# Side-chain replacements in a minibinder designed against ribosomal protein bS16

The target was small ribosomal subunit protein bS16 from unclassified Acidobacteriota.

Target sequence: MLVIRLSRAGTKNKPFYRVVVSESARTPRSKITDQIGYYDPKRKPEVVKIDVAKAENWIKQGAHASPTVKRLLQRARAAGALA

Starting binder sequence: GDEEEDEEEVMRRLERSYGYYFRRGLKIYLETGSEEVLRAMANLLSGTFDISEESLVRLFKRNPELMKRIAEYWSRLSPEEARELIREEIKKAQ

The predicted pose of the binder on its target:
């Protein structure tokens, strides 16, 4: 089963998150099927960049978005309309 | 473990940003009446409060003051306090 989830990168004091599509049996940091965006909380203002169209296409193909990715997608969709 | 702590931290940061975008949306909506903006505002709430975007759009159209109260709570209170008051306001409005 494919899942869309966060994969932590960066250091302890400088976290950075990739938004990845991977098989649920794998760890988030191992082999991935696709990377569709990132979340950089240390930028000012913080950066959320997600290819929403790619995310929706993966979900149509049966990928399951994690709860955090669902919220991140909501933020990304809203930012487009509310920027 | 560490993954759970990262997810909780990310969720907390995202929730903090929702207040900013909601307040910005309210200003734009009051100036323009844009349906697109109203739906974006509802979208910010729909996952958090277990209510559909469409239901929230209907509530907001019937109760414009609800949007103002939500914006005020998010500006004045911690995310946890605001979430509880917003949940109660939505229940009352339904």
């Amino acid at each position: 089963m494919l899942v869309i989830r966060l994969s932590r990168a960066g250091t302890k004091n400088k976290p950075f998150y990739r938004v990845v599509v991977s098989e649920s049996a794998r760890t988030p940091r191992s082999k991935i099927t696709d990377q569709i965006g990132y979340y950089d909380p240390k930028r000012k203002p913080e950066v959320v960049k997600i290819d929403v169209a790619k995310a929706e296409n993966w979900i149509k193909q049966g990928a399951h978005a994690s709860p955090t990715v669902k919220r991140l997608l909501q933020r990304a969709r809203a930012a487009g309309a509310l920027a | 473990g560490d993954e759970e702590e990262d997810e909780e931290e990310v969720m907390r940061r995202l929730e903090r940003s929702y207040g900013y975008y909601f307040r910005r949306g309210l200003k734009i909506y009051l100036e323009t009446g844009s349906e697109e903006v109203l739906r974006a505002m509802a979208n910010l709430l729909s996952g958090t409060f277990d209510i559909s975007e469409e239901s929230l759009v209907r509530l907001f159209k019937r109760n414009p003051e609800l949007m103002k109260r939500i914006a005020e709570y998010w500006s004045r209170l911690s995310p946890e306090e605001a979430r509880e008051l917003i949940r109660e306001e939505i229940k009352k409005a339904q």

All structures and effects on binding were predicted computationally, and none was measured.

## The middle of helix 1 and its neighbors

The first variant changed binder Met11 to Glu. In the starting design, which served as the parent sequence, this helix 1 methionine rested against target Thr68 and Arg71. Predicted affinity fell, and the model could not place the binder reliably. Although glutamate can pair with arginine, a charge was probably a poor substitute for methionine's flexible, nonpolar packing.

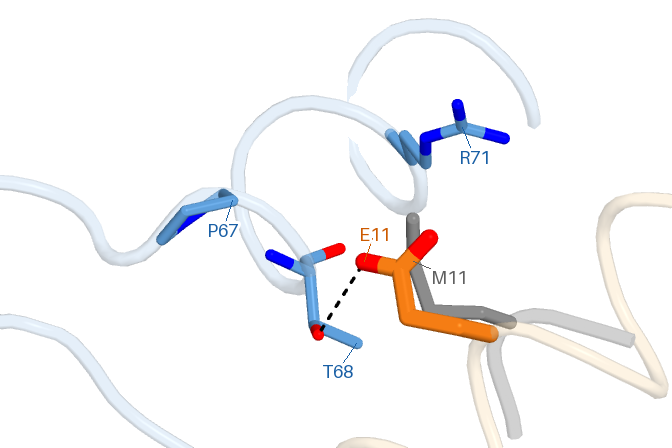
Binder Met11 to Glu beside target Pro67, Thr68 and Arg71, with the old side chain gray, the new one orange and target residues blue. In every panel, a dashed line is a polar contact in that particular model; a bond that most other predictions lack is treated as absent in the text.

The next variant combined Met11 to Glu with Ser17 to Glu, replacing a serine that hydrogen-bonded to target Arg75. The pair was predicted to be deleterious. No dependable complex emerged, so an acid introduced near Arg75 evidently did not compensate for the change at position 11.

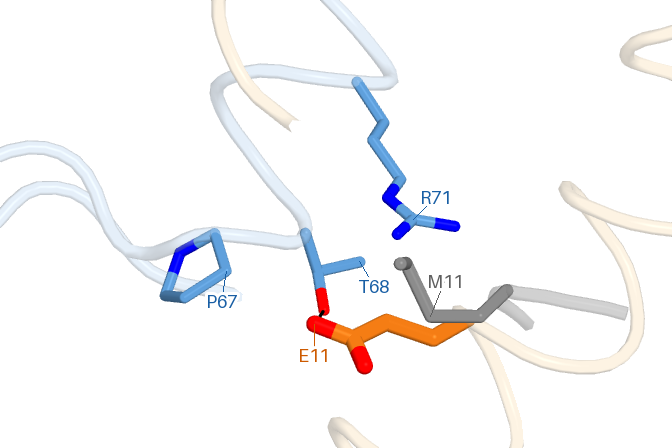
Binder Met11 to Glu in the double variant, with target Pro67, Thr68 and Arg71.

Met11 to Leu was tested with Lys27 to Arg and Met41 to Lys. Of these binder residues, only Met11 had touched the target consistently. This variant was less likely to bind, by the model, and its binding geometry was uncertain. Branched leucine may have fitted poorly at Thr68 and Arg71, or lysine may have disturbed helix 2, but the effects could not be separated.

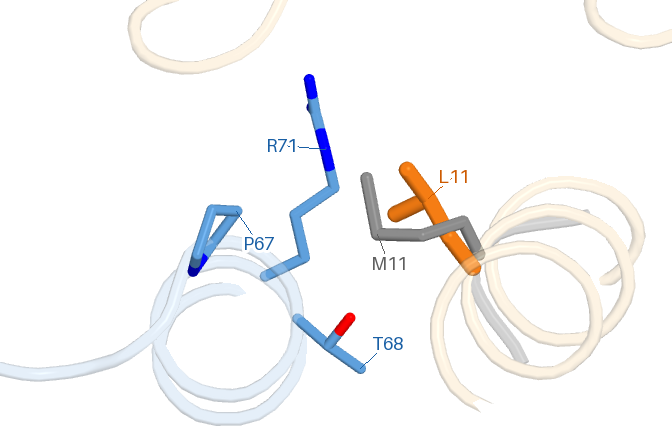
Binder Met11 to Leu, with target Pro67, Thr68 and Arg71.

Another variant joined Glu7 to Arg, Ser17 to Val and Tyr21 to Leu. Glu7 had hydrogen-bonded to target Thr68 and the other two to target Arg75, while Tyr21 also lay against Ala79 and Leu82. The combination was predicted to be neutral and was not kept. The new residues touched target Thr68, Arg75 and Leu82, respectively, without those hydrogen bonds. Gains elsewhere, including a hydrogen bond from binder Tyr18 to target Gln74, may have offset the losses.

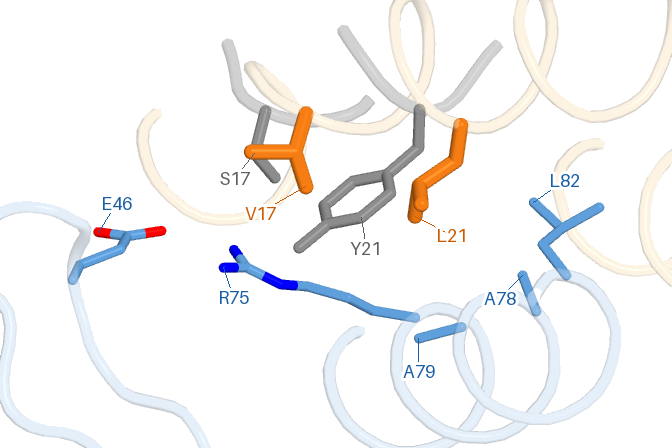
Binder Tyr21 to Leu and Ser17 to Val, with target Glu46, Arg75, Ala78, Ala79 and Leu82.

Glu15 to Ala was paired with Leu44 to Phe. The glutamate had only grazed target Arg71, whereas the leucine, on helix 2, sat against target Ala78. The pair was computed to be unfavorable. No reliable structure was available to explain this, although phenylalanine may have been too bulky for the space beside Ala78.

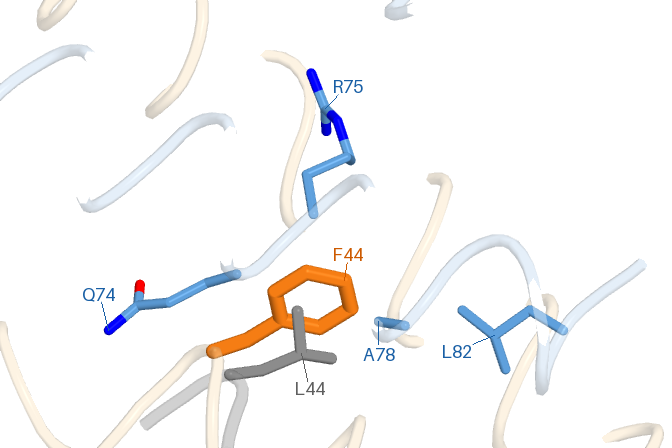
Binder Leu44 to Phe, with target Gln74, Arg75, Ala78 and Leu82.

Glu3 to His altered a residue near the binder's N terminus that leaned on target Pro28. Predicted affinity was essentially unchanged, and the parent sequence was retained. Histidine made no lasting contact, while binder Met11 gained one with target Pro67. The packing at Pro28 therefore seemed dispensable.

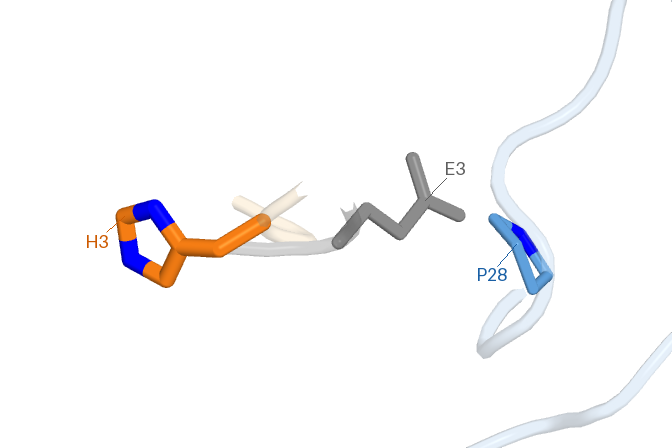
Binder Glu3 to His, with target Pro28.

## The surface around target Arg75 and Glu46

Tyr18 to Leu replaced a binder ring that lay against target Arg75 and hydrogen-bonded to the backbone of Arg71. Predicted affinity rose, and the variant became the parent sequence. Leucine itself scarcely reached Arg75, but binder Leu14 gained a backbone hydrogen bond to that arginine, binder Leu44 packed against it, and binder Met11 met target Pro67. Removing the large ring probably let neighboring residues settle more closely on the target helix.

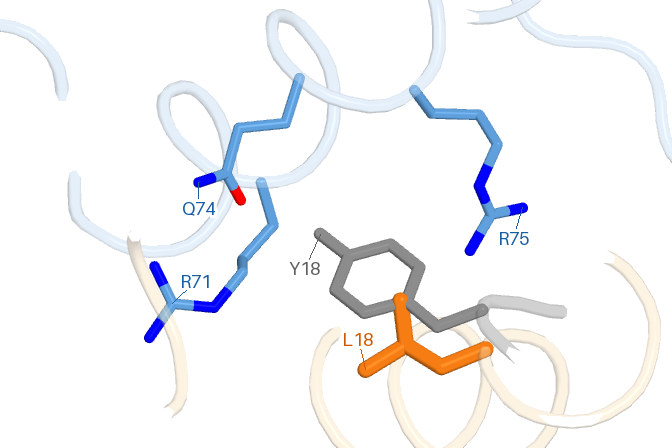
Binder Tyr18 to Leu, with target Arg71, Gln74 and Arg75.

Ser17 to Asn followed, at a serine that in the new parent sequence hydrogen-bonded to both target Glu46 and Arg75. The replacement was predicted to be beneficial and was carried forward. Asparagine gave up the bond to Arg75 but both bonded to and packed against Glu46, suggesting that its longer amide suited this target loop. Binder Glu7 also gained a hydrogen bond to target Ser66, although binder Asp6 lost its salt bridge to target Arg8.

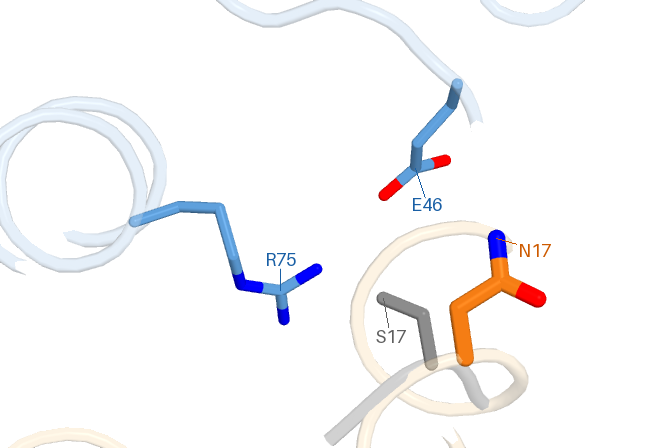
Binder Ser17 to Asn, with target Glu46 and Arg75.

## Packing along helices 1 and 2

Arg13 to Ala, Ala40 to Ile and Trp74 to Tyr were introduced together. Arg13 had touched target Pro41, Ala40 had faced target Ala78 and Leu82, and Trp74, on helix 4, had no stable target contact. Predicted affinity rose sharply, and all three entered the parent sequence.

Ala13 now lay against target Tyr39, and Ile40 presented a larger nonpolar surface to Ala78 and Leu82. Binder Asp6 and Glu9 formed salt bridges with target Arg8, and Glu9 hydrogen-bonded to target Tyr17. Removing a long, positive side chain may have eased the approach of helix 1 while isoleucine improved packing, but no single replacement could be credited.

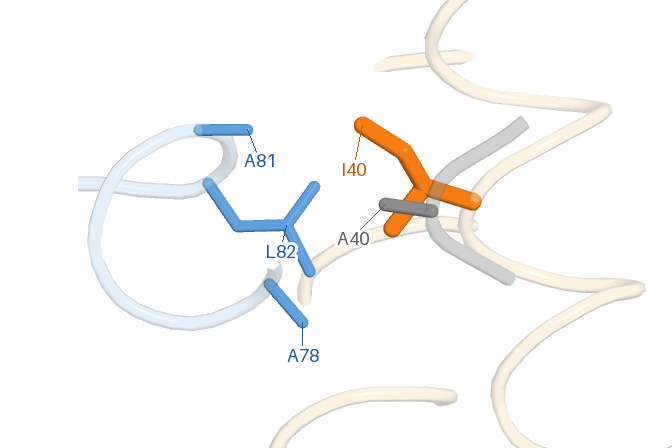
Binder Ala40 to Ile, with target Ala78, Ala81 and Leu82.

The next variant comprised Glu3 to Asn, Met11 to Gln and Ser46 to Tyr. Glu3 by then formed a salt bridge with target Arg5, Met11 still covered target Thr68 and Arg71, and Ser46 only brushed target Gln74. The set was computed to be unfavorable. Gln11 and the backbone of Tyr46 both hydrogen-bonded to Arg71, but the salt bridge and the methionine packing were gone. The new polar contacts apparently did not repay the losses.

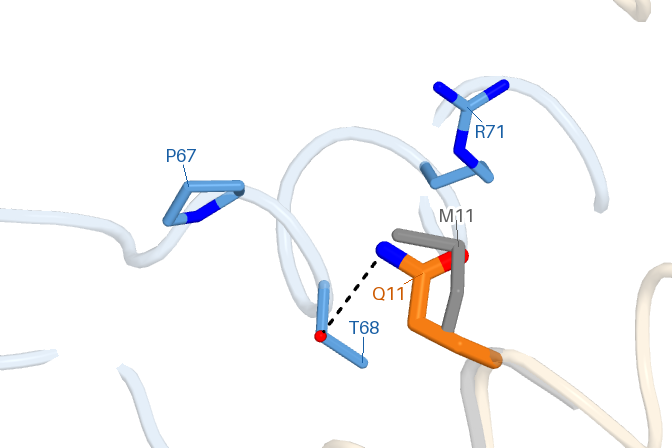
Binder Met11 to Gln, with target Pro67, Thr68 and Arg71.

Met11 to Leu was then combined with Ala13 to Arg, changing the residues that contacted target Thr68, Arg71 and Tyr39. By the model, the variant was less likely to bind. Leu11 retained only the contact with Arg71, Arg13 returned to target Pro41, and binder Glu9 lost its bonds to target Arg8 and Tyr17. This was consistent with arginine hindering the approach of helix 1, although leucine's shorter reach could also have been responsible.

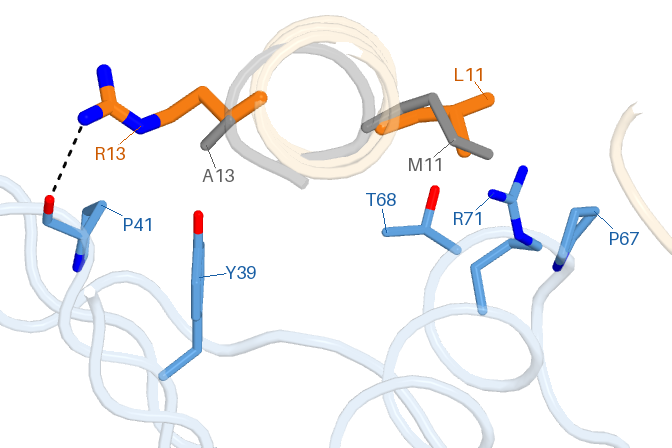
Binder Met11 to Leu and Ala13 to Arg, with target Tyr39, Pro41, Pro67, Thr68 and Arg71.

Ile40 to Trp enlarged the binder side chain resting on target Ala78 and Leu82. Predicted affinity fell steeply. Tryptophan kept both contacts and added a hydrogen bond to the backbone of target Gln74. On helix 1, however, Asp6 parted from target Tyr17 and Ala13 from target Tyr39, and Glu7 lost its backbone bond to target Thr68. The indole probably acted as a wedge that shifted the whole binder.

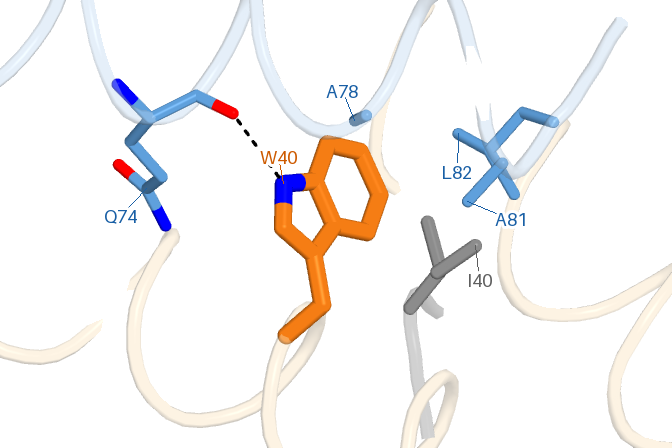
Binder Ile40 to Trp, with target Gln74, Ala78, Ala81 and Leu82.

## Polar contacts and the rim of the interface

Asp6 to Glu lengthened a binder acid that formed a salt bridge with target Arg8 and touched target Tyr17. The replacement was predicted to be neutral and was not adopted. Glutamate stayed in contact with Arg8 but paired its charge with target Arg29, so one salt bridge appeared to stand in for another.

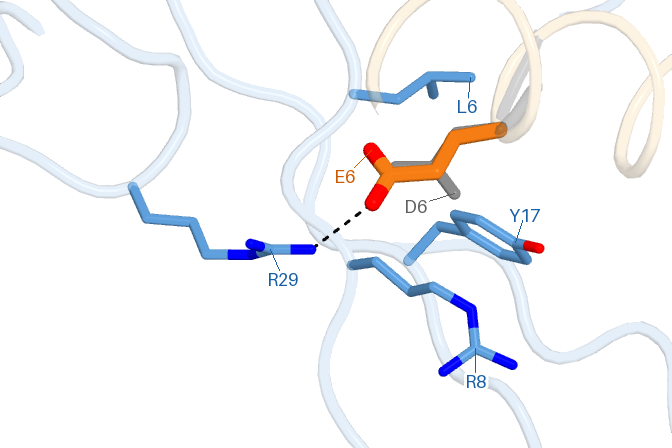
Binder Asp6 to Glu, with target Leu6, Arg8, Tyr17 and Arg29.

Asn17 to Ala changed the binder residue that hydrogen-bonded to and lay against target Glu46. It was predicted to be strongly deleterious. Alanine lost Glu46 and made only marginal contact with target Arg75. Distant bonds also disappeared, from binder Glu3 to target Arg5 and from binder Glu7 to target Ser66. The amide thus seemed to help position the whole helix in this parent sequence.

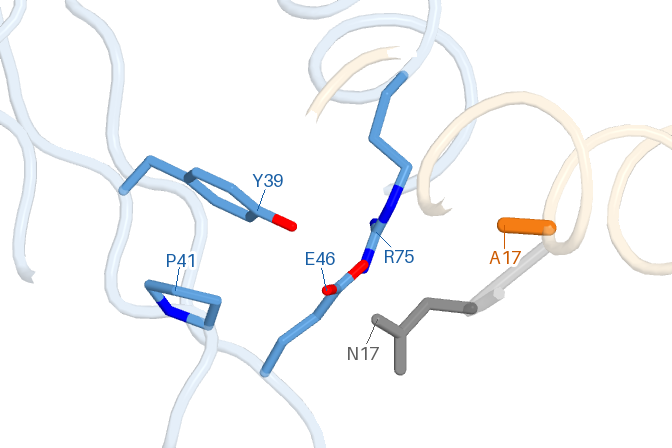
Binder Asn17 to Ala, with target Tyr39, Pro41, Glu46 and Arg75.

Gly1 to Asp, Gly25 to Val and Gly47 to Asp were tested as a group. Gly1 had no persistent target contact, while Gly25 and Gly47 just reached target Leu82 and Arg71, respectively. Predicted affinity fell. Val25 packed against target Ala78 and Leu82, and Asp47 hydrogen-bonded to target Gln74. However, binder Arg24 and Ile40 lost interactions with Leu82, and binder Tyr21 lost its hydrogen bond to target Glu46. The added side chains may have displaced better contacts than they supplied.

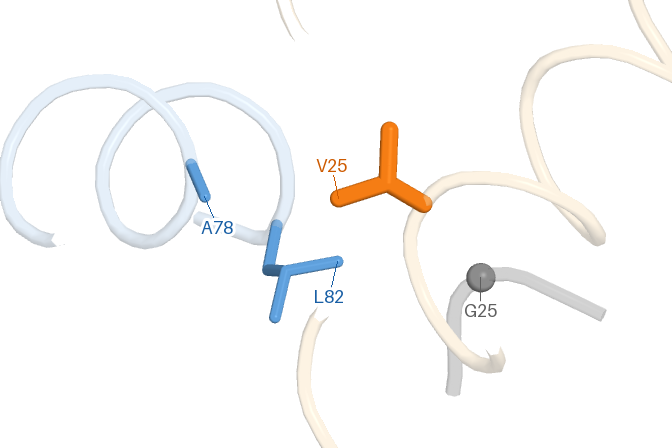
Binder Gly25 to Val, with target Ala78 and Leu82.

Glu9 to Asp shortened the binder acid that bonded to target Arg8 and Tyr17. The model rated binding about equally likely, and the parent sequence stood. Aspartate lost both bonds and only skimmed Tyr17, while binder Glu7 gained a hydrogen bond to target Thr68. Either the Glu9 bonds contributed little, as is common for exposed polar pairs, or that gain balanced them.

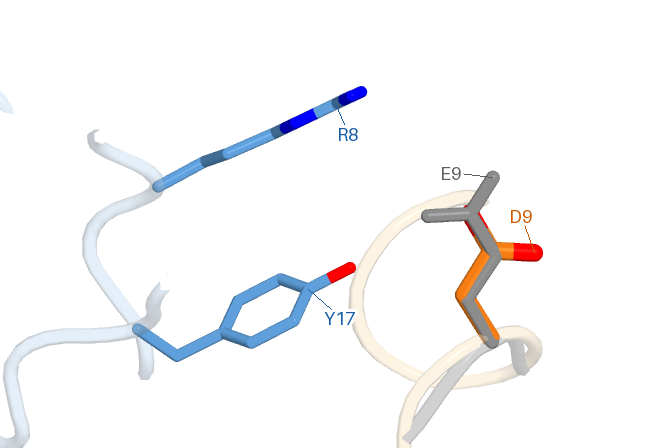
Binder Glu9 to Asp, with target Arg8 and Tyr17.

Glu7 to Leu replaced a residue that hydrogen-bonded to target Ser66 and met target Thr68 through packing and a backbone hydrogen bond. The change was computed to be highly unfavorable. Leucine touched target Leu6 and Thr68 but made neither bond, and binder Tyr21 lost its bond to target Glu46. The site, at the start of a target helix, probably favored a polar partner. Arginine, also polar, had been tolerated earlier, although alongside other replacements and before the Ser66 bond had formed.

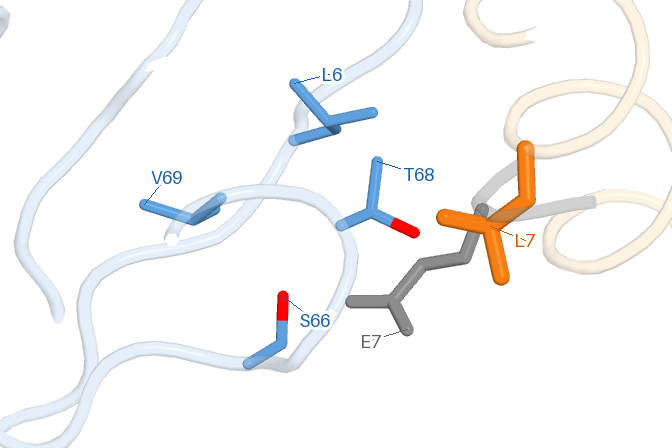
Binder Glu7 to Leu, with target Leu6, Ser66, Thr68 and Val69.

Tyr21 to Trp was paired with Val37 to Ala. The tyrosine had hydrogen-bonded to target Glu46 and packed against it, Arg75 and Ala79, whereas the valine had minimal contact with target Leu82. The pair was predicted to be beneficial and was kept. Tryptophan preserved the hydrogen bond and stretched across Arg75, Ala79 and Leu82, while Ala37 made no regular contact. The broader ring plausibly covered more of the target helix, perhaps in space freed by alanine, but neither replacement was tested alone.

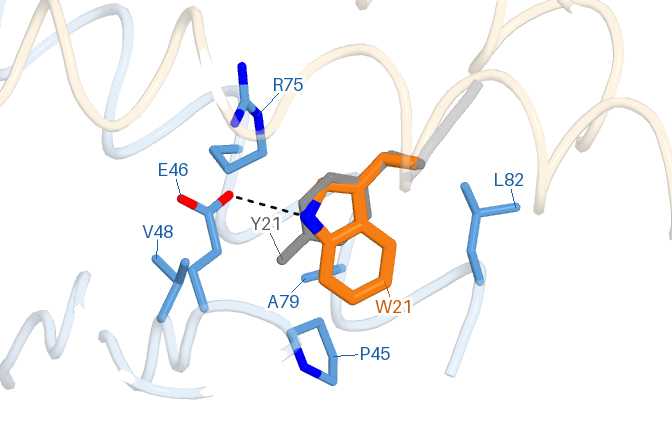
Binder Tyr21 to Trp, with target Pro45, Glu46, Val48, Arg75, Ala79 and Leu82.

## The interface as a whole

This last variant was the best design overall. It carried Arg13 to Ala, Ser17 to Asn, Tyr18 to Leu, Tyr21 to Trp, Val37 to Ala, Ala40 to Ile and Trp74 to Tyr. Its interface was modelled with confidence, and its predicted affinity was far above that of the starting design.

Final binder sequence: GDEEEDEEEVMRALERNLGYWFRRGLKIYLETGSEEALRIMANLLSGTFDISEESLVRLFKRNPELMKRIAEYYSRLSPEEARELIREEIKKAQ

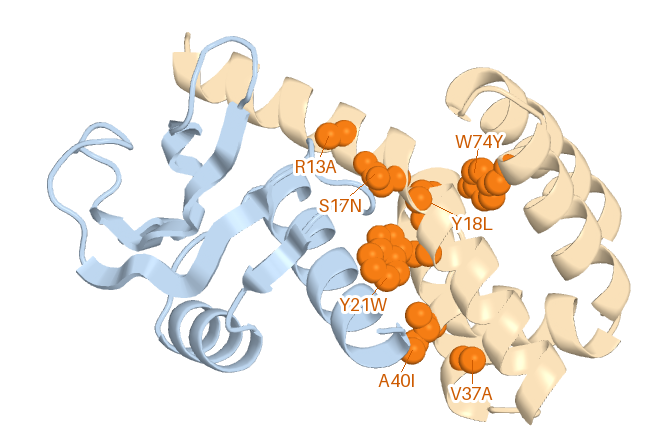
The final complex, with the target pale blue, the binder pale orange and side chains that differ from the start shown as orange spheres.

The predictions favored a binder that laid a nonpolar stripe of helix 1, formed by Val10, Met11 and Leu14, across target Tyr39, Thr68, Arg71 and Leu72, with polar anchors on either side. The best-supported anchors were binder Glu7, facing target Ser66 and Thr68, and binder Asn17, facing target Glu46. Acids at binder positions 6 and 9 complemented target Arg8, but their length mattered little.

Along the target's C-terminal helix, the model preferred leucine to tyrosine at binder position 18 and a medium-sized aliphatic residue at position 40. A large aromatic hydrogen-bond donor at position 21 and a small residue at position 13 also appeared favorable, although these, like the gain with Ile40, came from combined replacements.

The predictions argued against glutamate at binder position 11, where every variant lacking methionine fared worse, and against leucine at position 7, alanine at position 17 and tryptophan at position 40. They also disfavored added bulk that made new local contacts at the expense of those seating helix 1 on the target.